User: What is the target, and where does the binder sit on it?

Reply: The target is SoxZ, a thiosulfate oxidation carrier complex protein from a Rhodospirillales bacterium. The site is a patch of exposed strands and an adjoining loop, which a 67-residue minibinder covers mainly with its third strand and its helix. All structures and outcomes here are computed predictions, not laboratory measurements.

User: The target sequence is MKPETPRIDMPRTAQAGEIIRILTKIRHPMETGWRRGGDGKKVPRNRINKFVCDFNGKEVFSADFHSGVSADPYLVFHAKVSGTGTYNFKWEADDGKVFTASAPITTVGV

The starting binder is MKKKFEKFPIGDYILLRAMLKDDKGNIIIEVSMELYNAKGYSSEEEIEEIFKYVKKLFKKQIKEILN

A model of the two together, with the target as the first chain:
């Protein structure tokens, strides 16, 4: 089984107060419950339904994933950098699986 | 509302982007998501629903970042 690794694209450094772009993508089938597999049986619904981003444990963005979100979910959002620390990302799926990623950021300049 | 989009056949994707730009055209805030094309379910109501969804996320971003 191949490990599923979320992809995060964001700056490694920023000024405090800077608004940064965060691009996220995670490999996930987002099964609707309507597809039939190679054995002719319906593949059960299994979708990521929630995304949370925190900074040093404090939530900065969250989204309930709409049922129309495509396979390999792609989400771009922004955050205002408050200081040096770590952004943590969490995806929750219908089957109870949780996927996580982390990305550090260092504030520079003054 | 979830049940409507769970019935969509797998097909093409639609990229919805909401952006706030400054007067020089630089993106200040963007929310973007890919959703299944509403092919076969492209009623005005279904299209309106996905735009409202992305609009809701974008307004949340504006409030959080600029307020």
């Amino acid at each position: 089984m191949k490990p599923e690794t979320p992809r995060i694209d964001m700056p490694r450094t920023a000024q405090a107060g800077e608004i940064i772009r965060i691009l996220t993508k995670i490999r996930h089938p987002m099964e609707t419950g309507w597809r039939r597999g190679g054995d002719g049986k319906k593949v059960p619904r299994n979708r990521i339904n929630k995304f949370v981003c925190d900074f040093n444990g404090k939530e900065v963005f969250s989204a309930d994933f709409h049922s129309g979100v495509s396979a390999d979910p792609y989400l771009v959002f922004h955050a205002k950098v408050s200081g040096t620390g770590t952004y943590n990302f969490k995806w929750e799926a219908d089957d109870g699986k949780v996927f996580t990623a982390s990305a550090p950021i260092t504030t520079v300049g003054v | 509302m979830k049940k409507k989009f769970e019935k969509f056949p797998i097909g093409d994707y639609i990229l919805l982007r909401a952006m706030l730009k400054d007067d020089k055209g630089n993106i200040i805030i963007e929310v973007s998501m890919e959703l299944y094309n509403a092919k076969g379910y492209s009623s005005e109501e279904e299209i309106e629903e996905i735009f409202k969804y992305v609009k809701k996320l974008f307004k949340k971003q504006i409030k959080e970042i600029l307020n």

How do they meet?

Reply: Binder S32 and Y36 pair their backbones with target V76 and G68, while binder M33 rests against target F65, V69 and L75. The helix stretches from target H66 past F61 to I19 and K80. Each trial is compared with the baseline, the best design so far.

User: What does L35I do in the first trial?

Reply: Predicted binding is much weaker, so the baseline stays. Binder L35 lies against target H66 and G68, and the variant has no reliable pose. Isoleucine branches closer to the backbone, which may fit poorly in this starting arrangement.

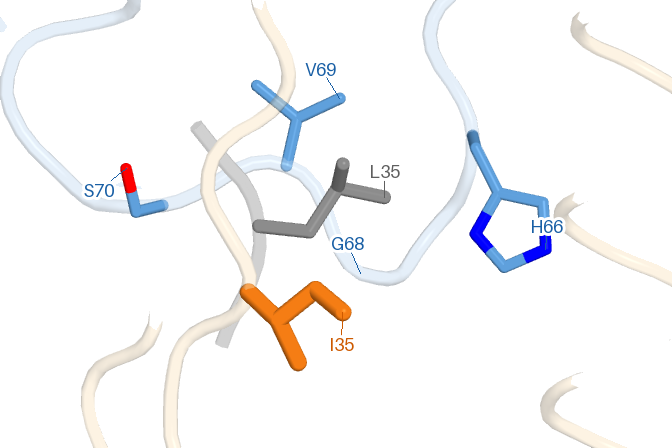
L35I beside target H66, G68, V69 and S70, with the old side chain gray, the new one orange and target residues blue. Here and below, any dashes link polar atoms that lie close in one sampled model; the text goes by what most predictions agree on, which may be fewer bonds.

User: What about F5L/I29Q/L35M/Q61M?

Reply: The modelled interaction gets much weaker, and the set is dropped. In the baseline, binder F5 touches target S67, binder L35 meets the target loop, and binder Q61 hydrogen-bonds to the backbone of target H78. The variant cannot be placed with confidence, and no single substitution can be blamed.

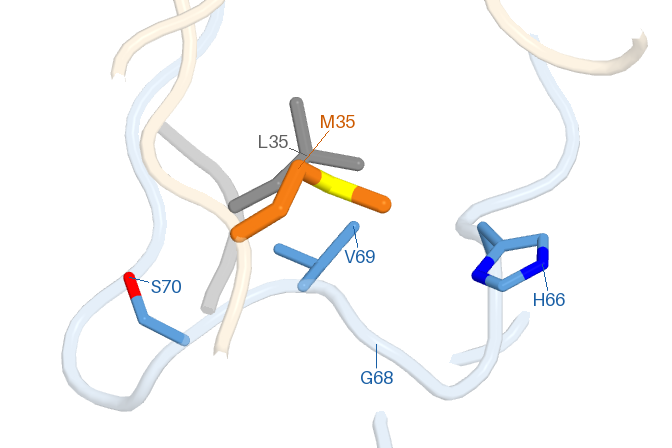
L35M near target H66, G68, V69 and S70.

User: And E34M on its own?

Reply: Predicted binding is much stronger, making this the new baseline. Both side chains lie against target Y74, but flexible, nonpolar methionine probably suits that ring better than a charged carboxylate. The pose shifts, and the residue's backbone pairs with target Y74 in place of S70. Binder V31, Y41 and Y53 now reach target F61, T32 and A63 respectively, while contacts such as binder K7 with target W34 disappear.

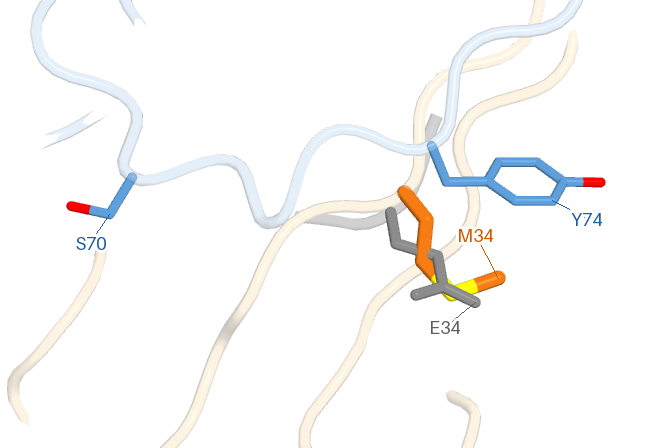
E34M with target S70 and Y74.

User: How does I28V/E49K/F51L/Q61N fare?

Reply: Predicted binding is essentially unchanged, so the baseline holds. Binder positions 28, 49 and 51 have little or no target contact before or after. Binder N61, shorter than glutamine, stops resting on target H78 but keeps the hydrogen bond to its backbone and the contact with target F61.

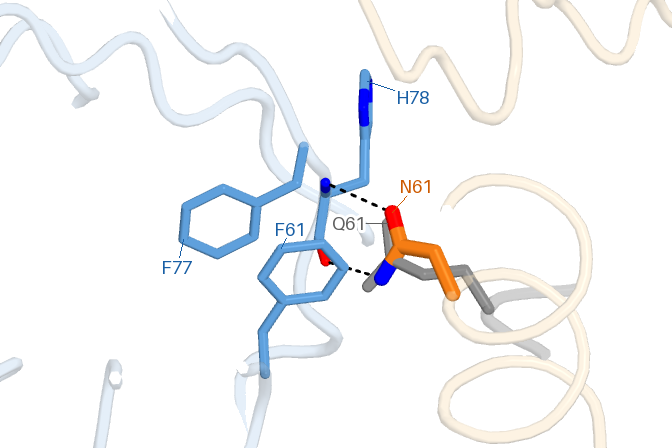
Q61N near target F61, F77 and H78.

User: What happens with M34R?

Reply: The modelled interaction gets far weaker, and methionine stays. Binder M34 lies on target Y74, whereas the arginine variant finds no dependable pose. Since glutamate also does worse than methionine, this spot seems to disfavor charge of either sign.

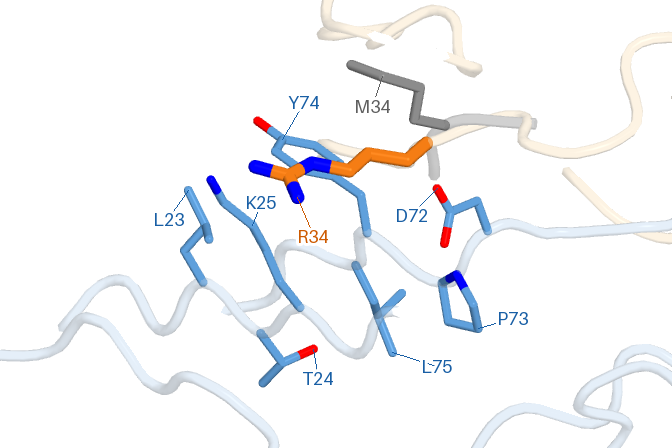
M34R among target residues including K25, D72 and Y74.

User: And Y13K/E30N/M34Y/E49N?

Reply: Predicted binding is weaker, and none of these is kept. Binder position 13 trades its hydrogen bond with target D72 for contact with target S70, and binder N30 loses the contact with target V76. Binder Y34 still touches target Y74 but no longer pairs with its backbone. Any of these losses could contribute.

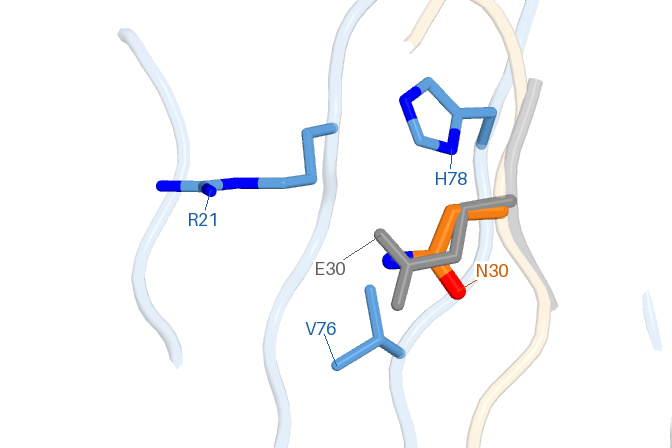
E30N with target R21, V76 and H78.

User: What does I28V do alone?

Reply: The modelled interaction stays about the same, as does the baseline. Either side chain only grazes target I19 and H78, so removing a methyl group presumably costs little.

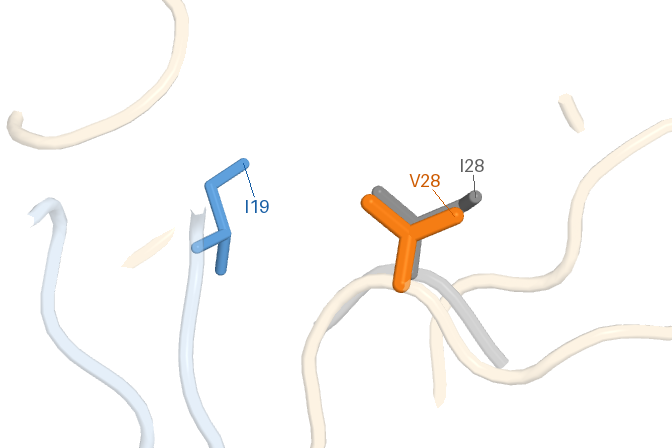
I28V near target I19.

User: How about Y41F/S42N/E49M/L66I?

Reply: There is no real change in predicted binding, and the set is left behind. Binder N42 gains a hydrogen bond to the backbone of target G68, and binder M49 reaches target H66. However, binder position 41 leaves target T32, and binder Y53 leaves target A63. Gains and losses may cancel.

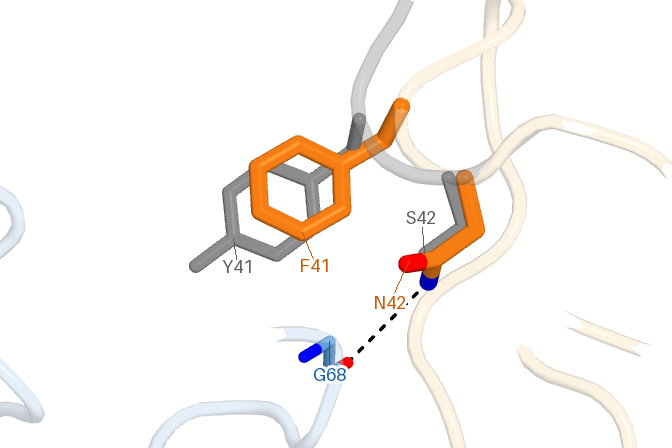
Y41F and S42N near target G68.

User: What comes of Q61S?

Reply: Predicted binding holds steady, and glutamine stays. The small serine gives up the hydrogen bond and side-chain contact with target H78 and only brushes target F61. Those glutamine contacts therefore appear dispensable in this baseline.

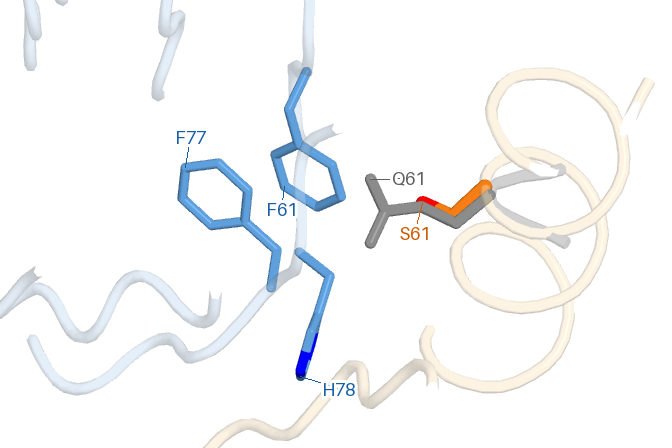
Q61S near target F61, F77 and H78.

User: And L15V/S32R/M34Q/E46A?

Reply: The modelled interaction gets much weaker, so the baseline stands. Binder L15 and M34 both lie on target Y74, and binder S32 pairs with target V76; the variant has no trustworthy pose. Less nonpolar cover for target Y74, or an arginine near target R21, could be responsible, but neither is tested alone.

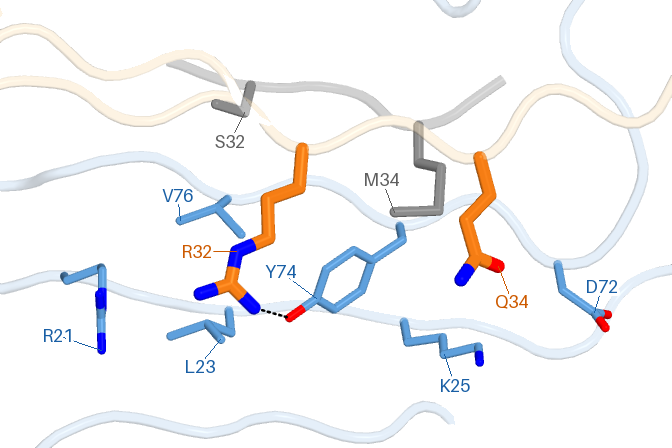
S32R and M34Q with target residues including R21, Y74 and V76.

User: What does I28E/Y41F/E49I/L57F give?

Reply: Far weaker predicted binding, and the set is discarded. In the baseline, binder Y41 touches target T32 and binder L57 touches target F61, while positions 28 and 49 are peripheral. A bulkier F57 might crowd the interface, but without a credible pose the cause remains open.

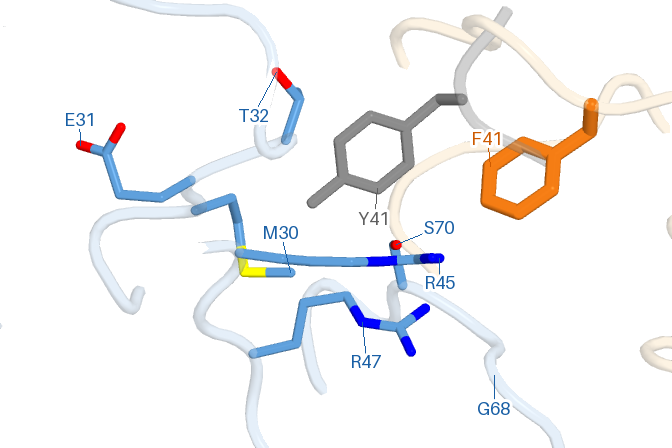
Y41F among target residues including T32, R47 and G68.

User: What about L35I/S42L/I50H/Q61L?

Reply: The modelled interaction gets stronger, and all four enter the baseline. Binder I35 meets target G68, where leucine touched target V69 and A71, and binder L42 makes a new contact with that glycine. Binder H50 exchanges target V69 for H66 and G68, hydrogen-bonding to the glycine backbone, which isoleucine's side chain cannot do. Binder L61 loses its hydrogen bond but still lies on target F61 and H78, and the backbone of binder M34 pairs with target S70.

Closer cover of the loop may explain the gain, though no substitution earns individual credit. L35I alone sharply weakens predicted binding in the starting design, so its effect seems to depend on context.

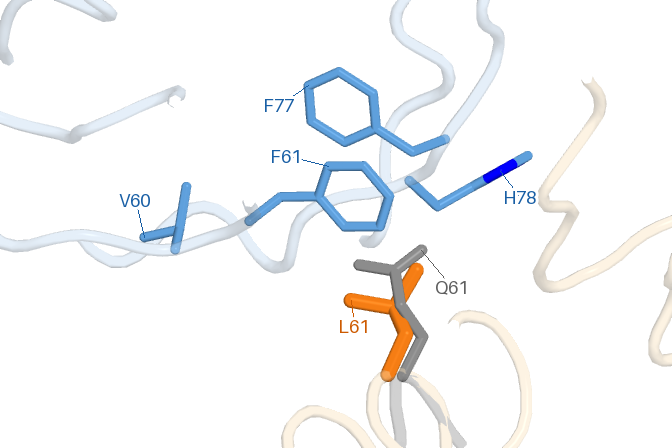
Q61L with target V60, F61, F77 and H78.

User: How does I29S turn out?

Reply: Predicted binding is weaker, so isoleucine remains. Binder I29 touches target I19 and H78, while serine reaches only H78. The salt bridge from binder E30 to target R21 and the backbone hydrogen bond from binder I28 to target H78 also vanish. A larger nonpolar side chain probably steadies this end of the strand.

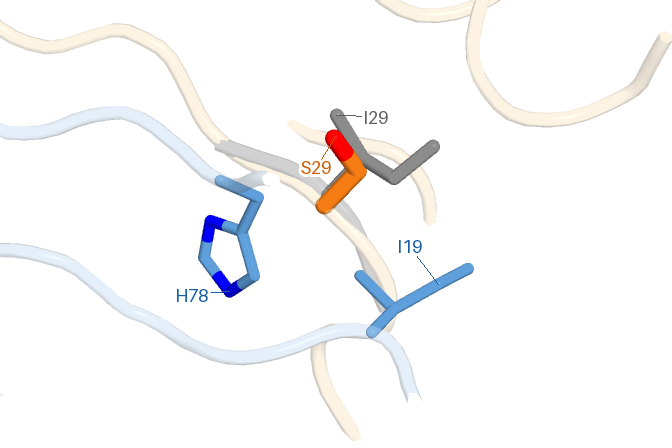
I29S with target I19 and H78.

User: And I35E/L57I/I65V/L66K?

Reply: The modelled interaction becomes much weaker, and nothing carries forward. Binder I35 sits on target G68, binder L57 on target F61 and A63, and binder I65 on target I19 and H78 through K80. Adding charges while reshaping these nonpolar contacts may be too disruptive, but the variant has no reliable pose to show which change matters.

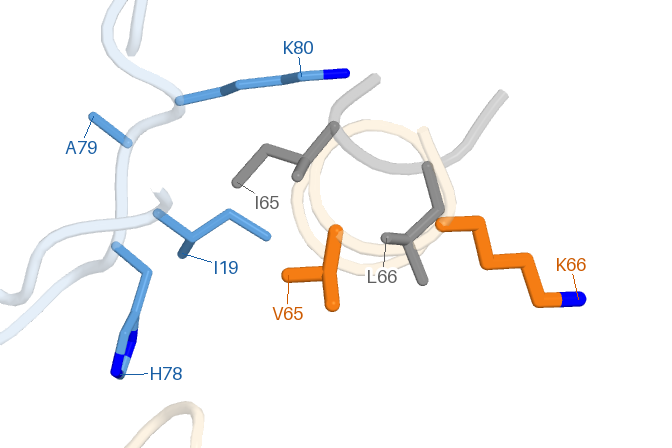
I65V and L66K near target I19, H78, A79 and K80.

User: What does E30N do alone?

Reply: Predicted binding is about the same, and glutamate stays. Asparagine loses the salt bridge to target R21 and the contact with target V76, but its backbone still hydrogen-bonds to target H78. Binder S32 picks up contact with target V76, perhaps compensating. The salt bridge seems unnecessary here.

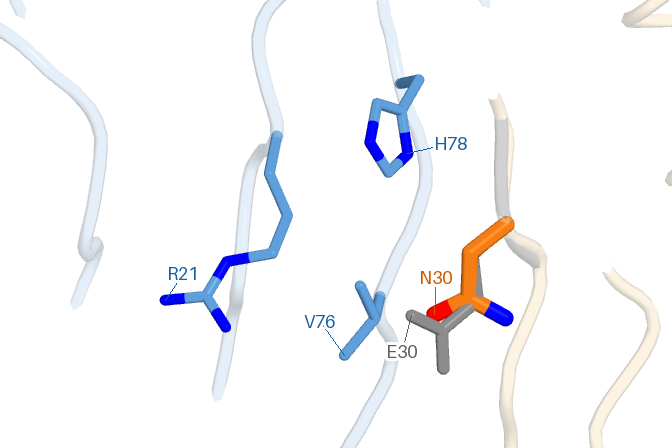
E30N beside target R21, V76 and H78.

User: How about L66F?

Reply: The modelled interaction is little changed, leaving the baseline in place. The larger ring settles against target I19, which leucine only skims, but binder I65 loses contact with target H78. One may offset the other.

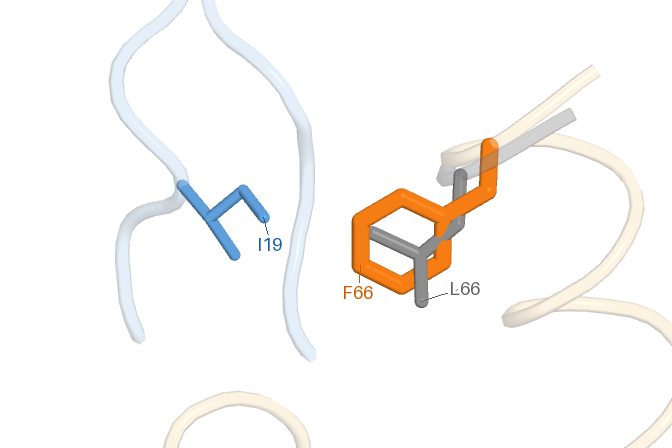
L66F near target I19.

User: What happens with L15M/I29A/S32T/Y36F?

Reply: Predicted binding is far weaker, and the set is rejected. Binder M15, T32 and F36 keep the contacts of the residues they replace. Binder A29 loses target I19, and the hydrogen bond from binder I28 to target H78 goes too, echoing I29S. Binder Y41 also leaves target T32. New contacts form elsewhere along the strand, so the size of the drop is not fully explained.

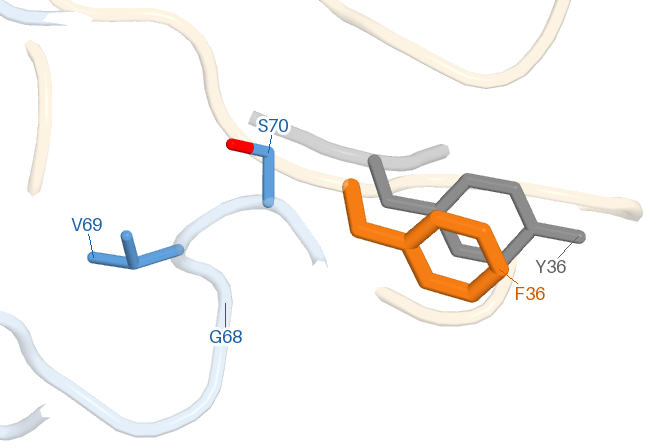
Y36F with target G68, V69 and S70.

User: And F8T/I28V/F51L/F58H?

Reply: Predicted binding stays level, and the baseline is retained. Binder positions 8, 51 and 58 have no lasting target contact, and binder V28 keeps the backbone hydrogen bond to target H78. Binder I29 slips off target I19 while binder S32 gains contact with target V76, so losing I19 need not be costly by itself.

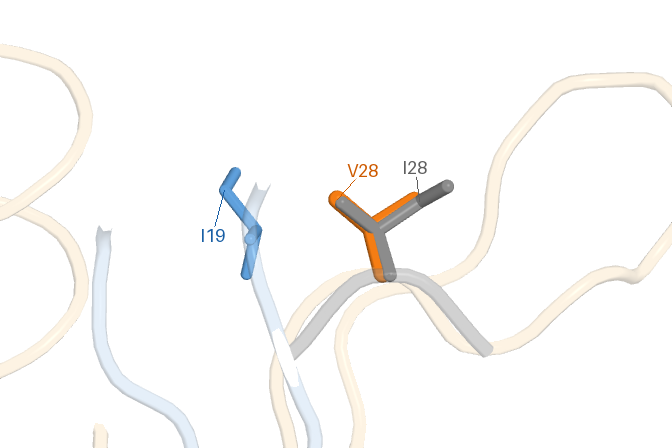
I28V beside target I19.

User: Which design is best overall?

Reply: The one carrying E34M/L35I/S42L/I50H/Q61L. Its predicted binding is much stronger than the starting design's, and its interface is modelled with confidence.

Its sequence is MKKKFEKFPIGDYILLRAMLKDDKGNIIIEVSMMIYNAKGYLSEEEIEEHFKYVKKLFKKLIKEILN

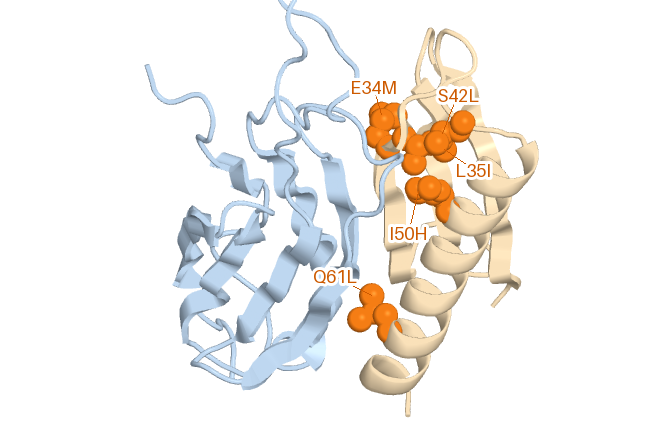
The whole final complex, with the target pale blue, the binder pale orange and side chains that differ from the start as orange spheres.

User: What does this target want from a binder?

Reply: The predictions favor a strand, binder positions 28 to 36, that hydrogen-bonds through its backbone to target H78, V76, S70 and G68. The clearest side-chain preferences are methionine at binder 34, against target Y74, and a sizeable nonpolar residue such as isoleucine at binder 29, near target I19 and H78.

Binder I35, L42 and H50 around target G68, with L61 on target F61, are favored as a group. Binder M33, L57 and I65 supply further nonpolar contact and Y53 hydrogen-bonds to the backbone of target D64, though none is tested alone. Binder positions 28, 30, 61 and 66 each tolerate a single substitution, and the salt bridge to target R21 appears optional.

The predictions argue against charge at binder 34, a small side chain at binder 29, and isoleucine at binder 35 without the accompanying substitutions.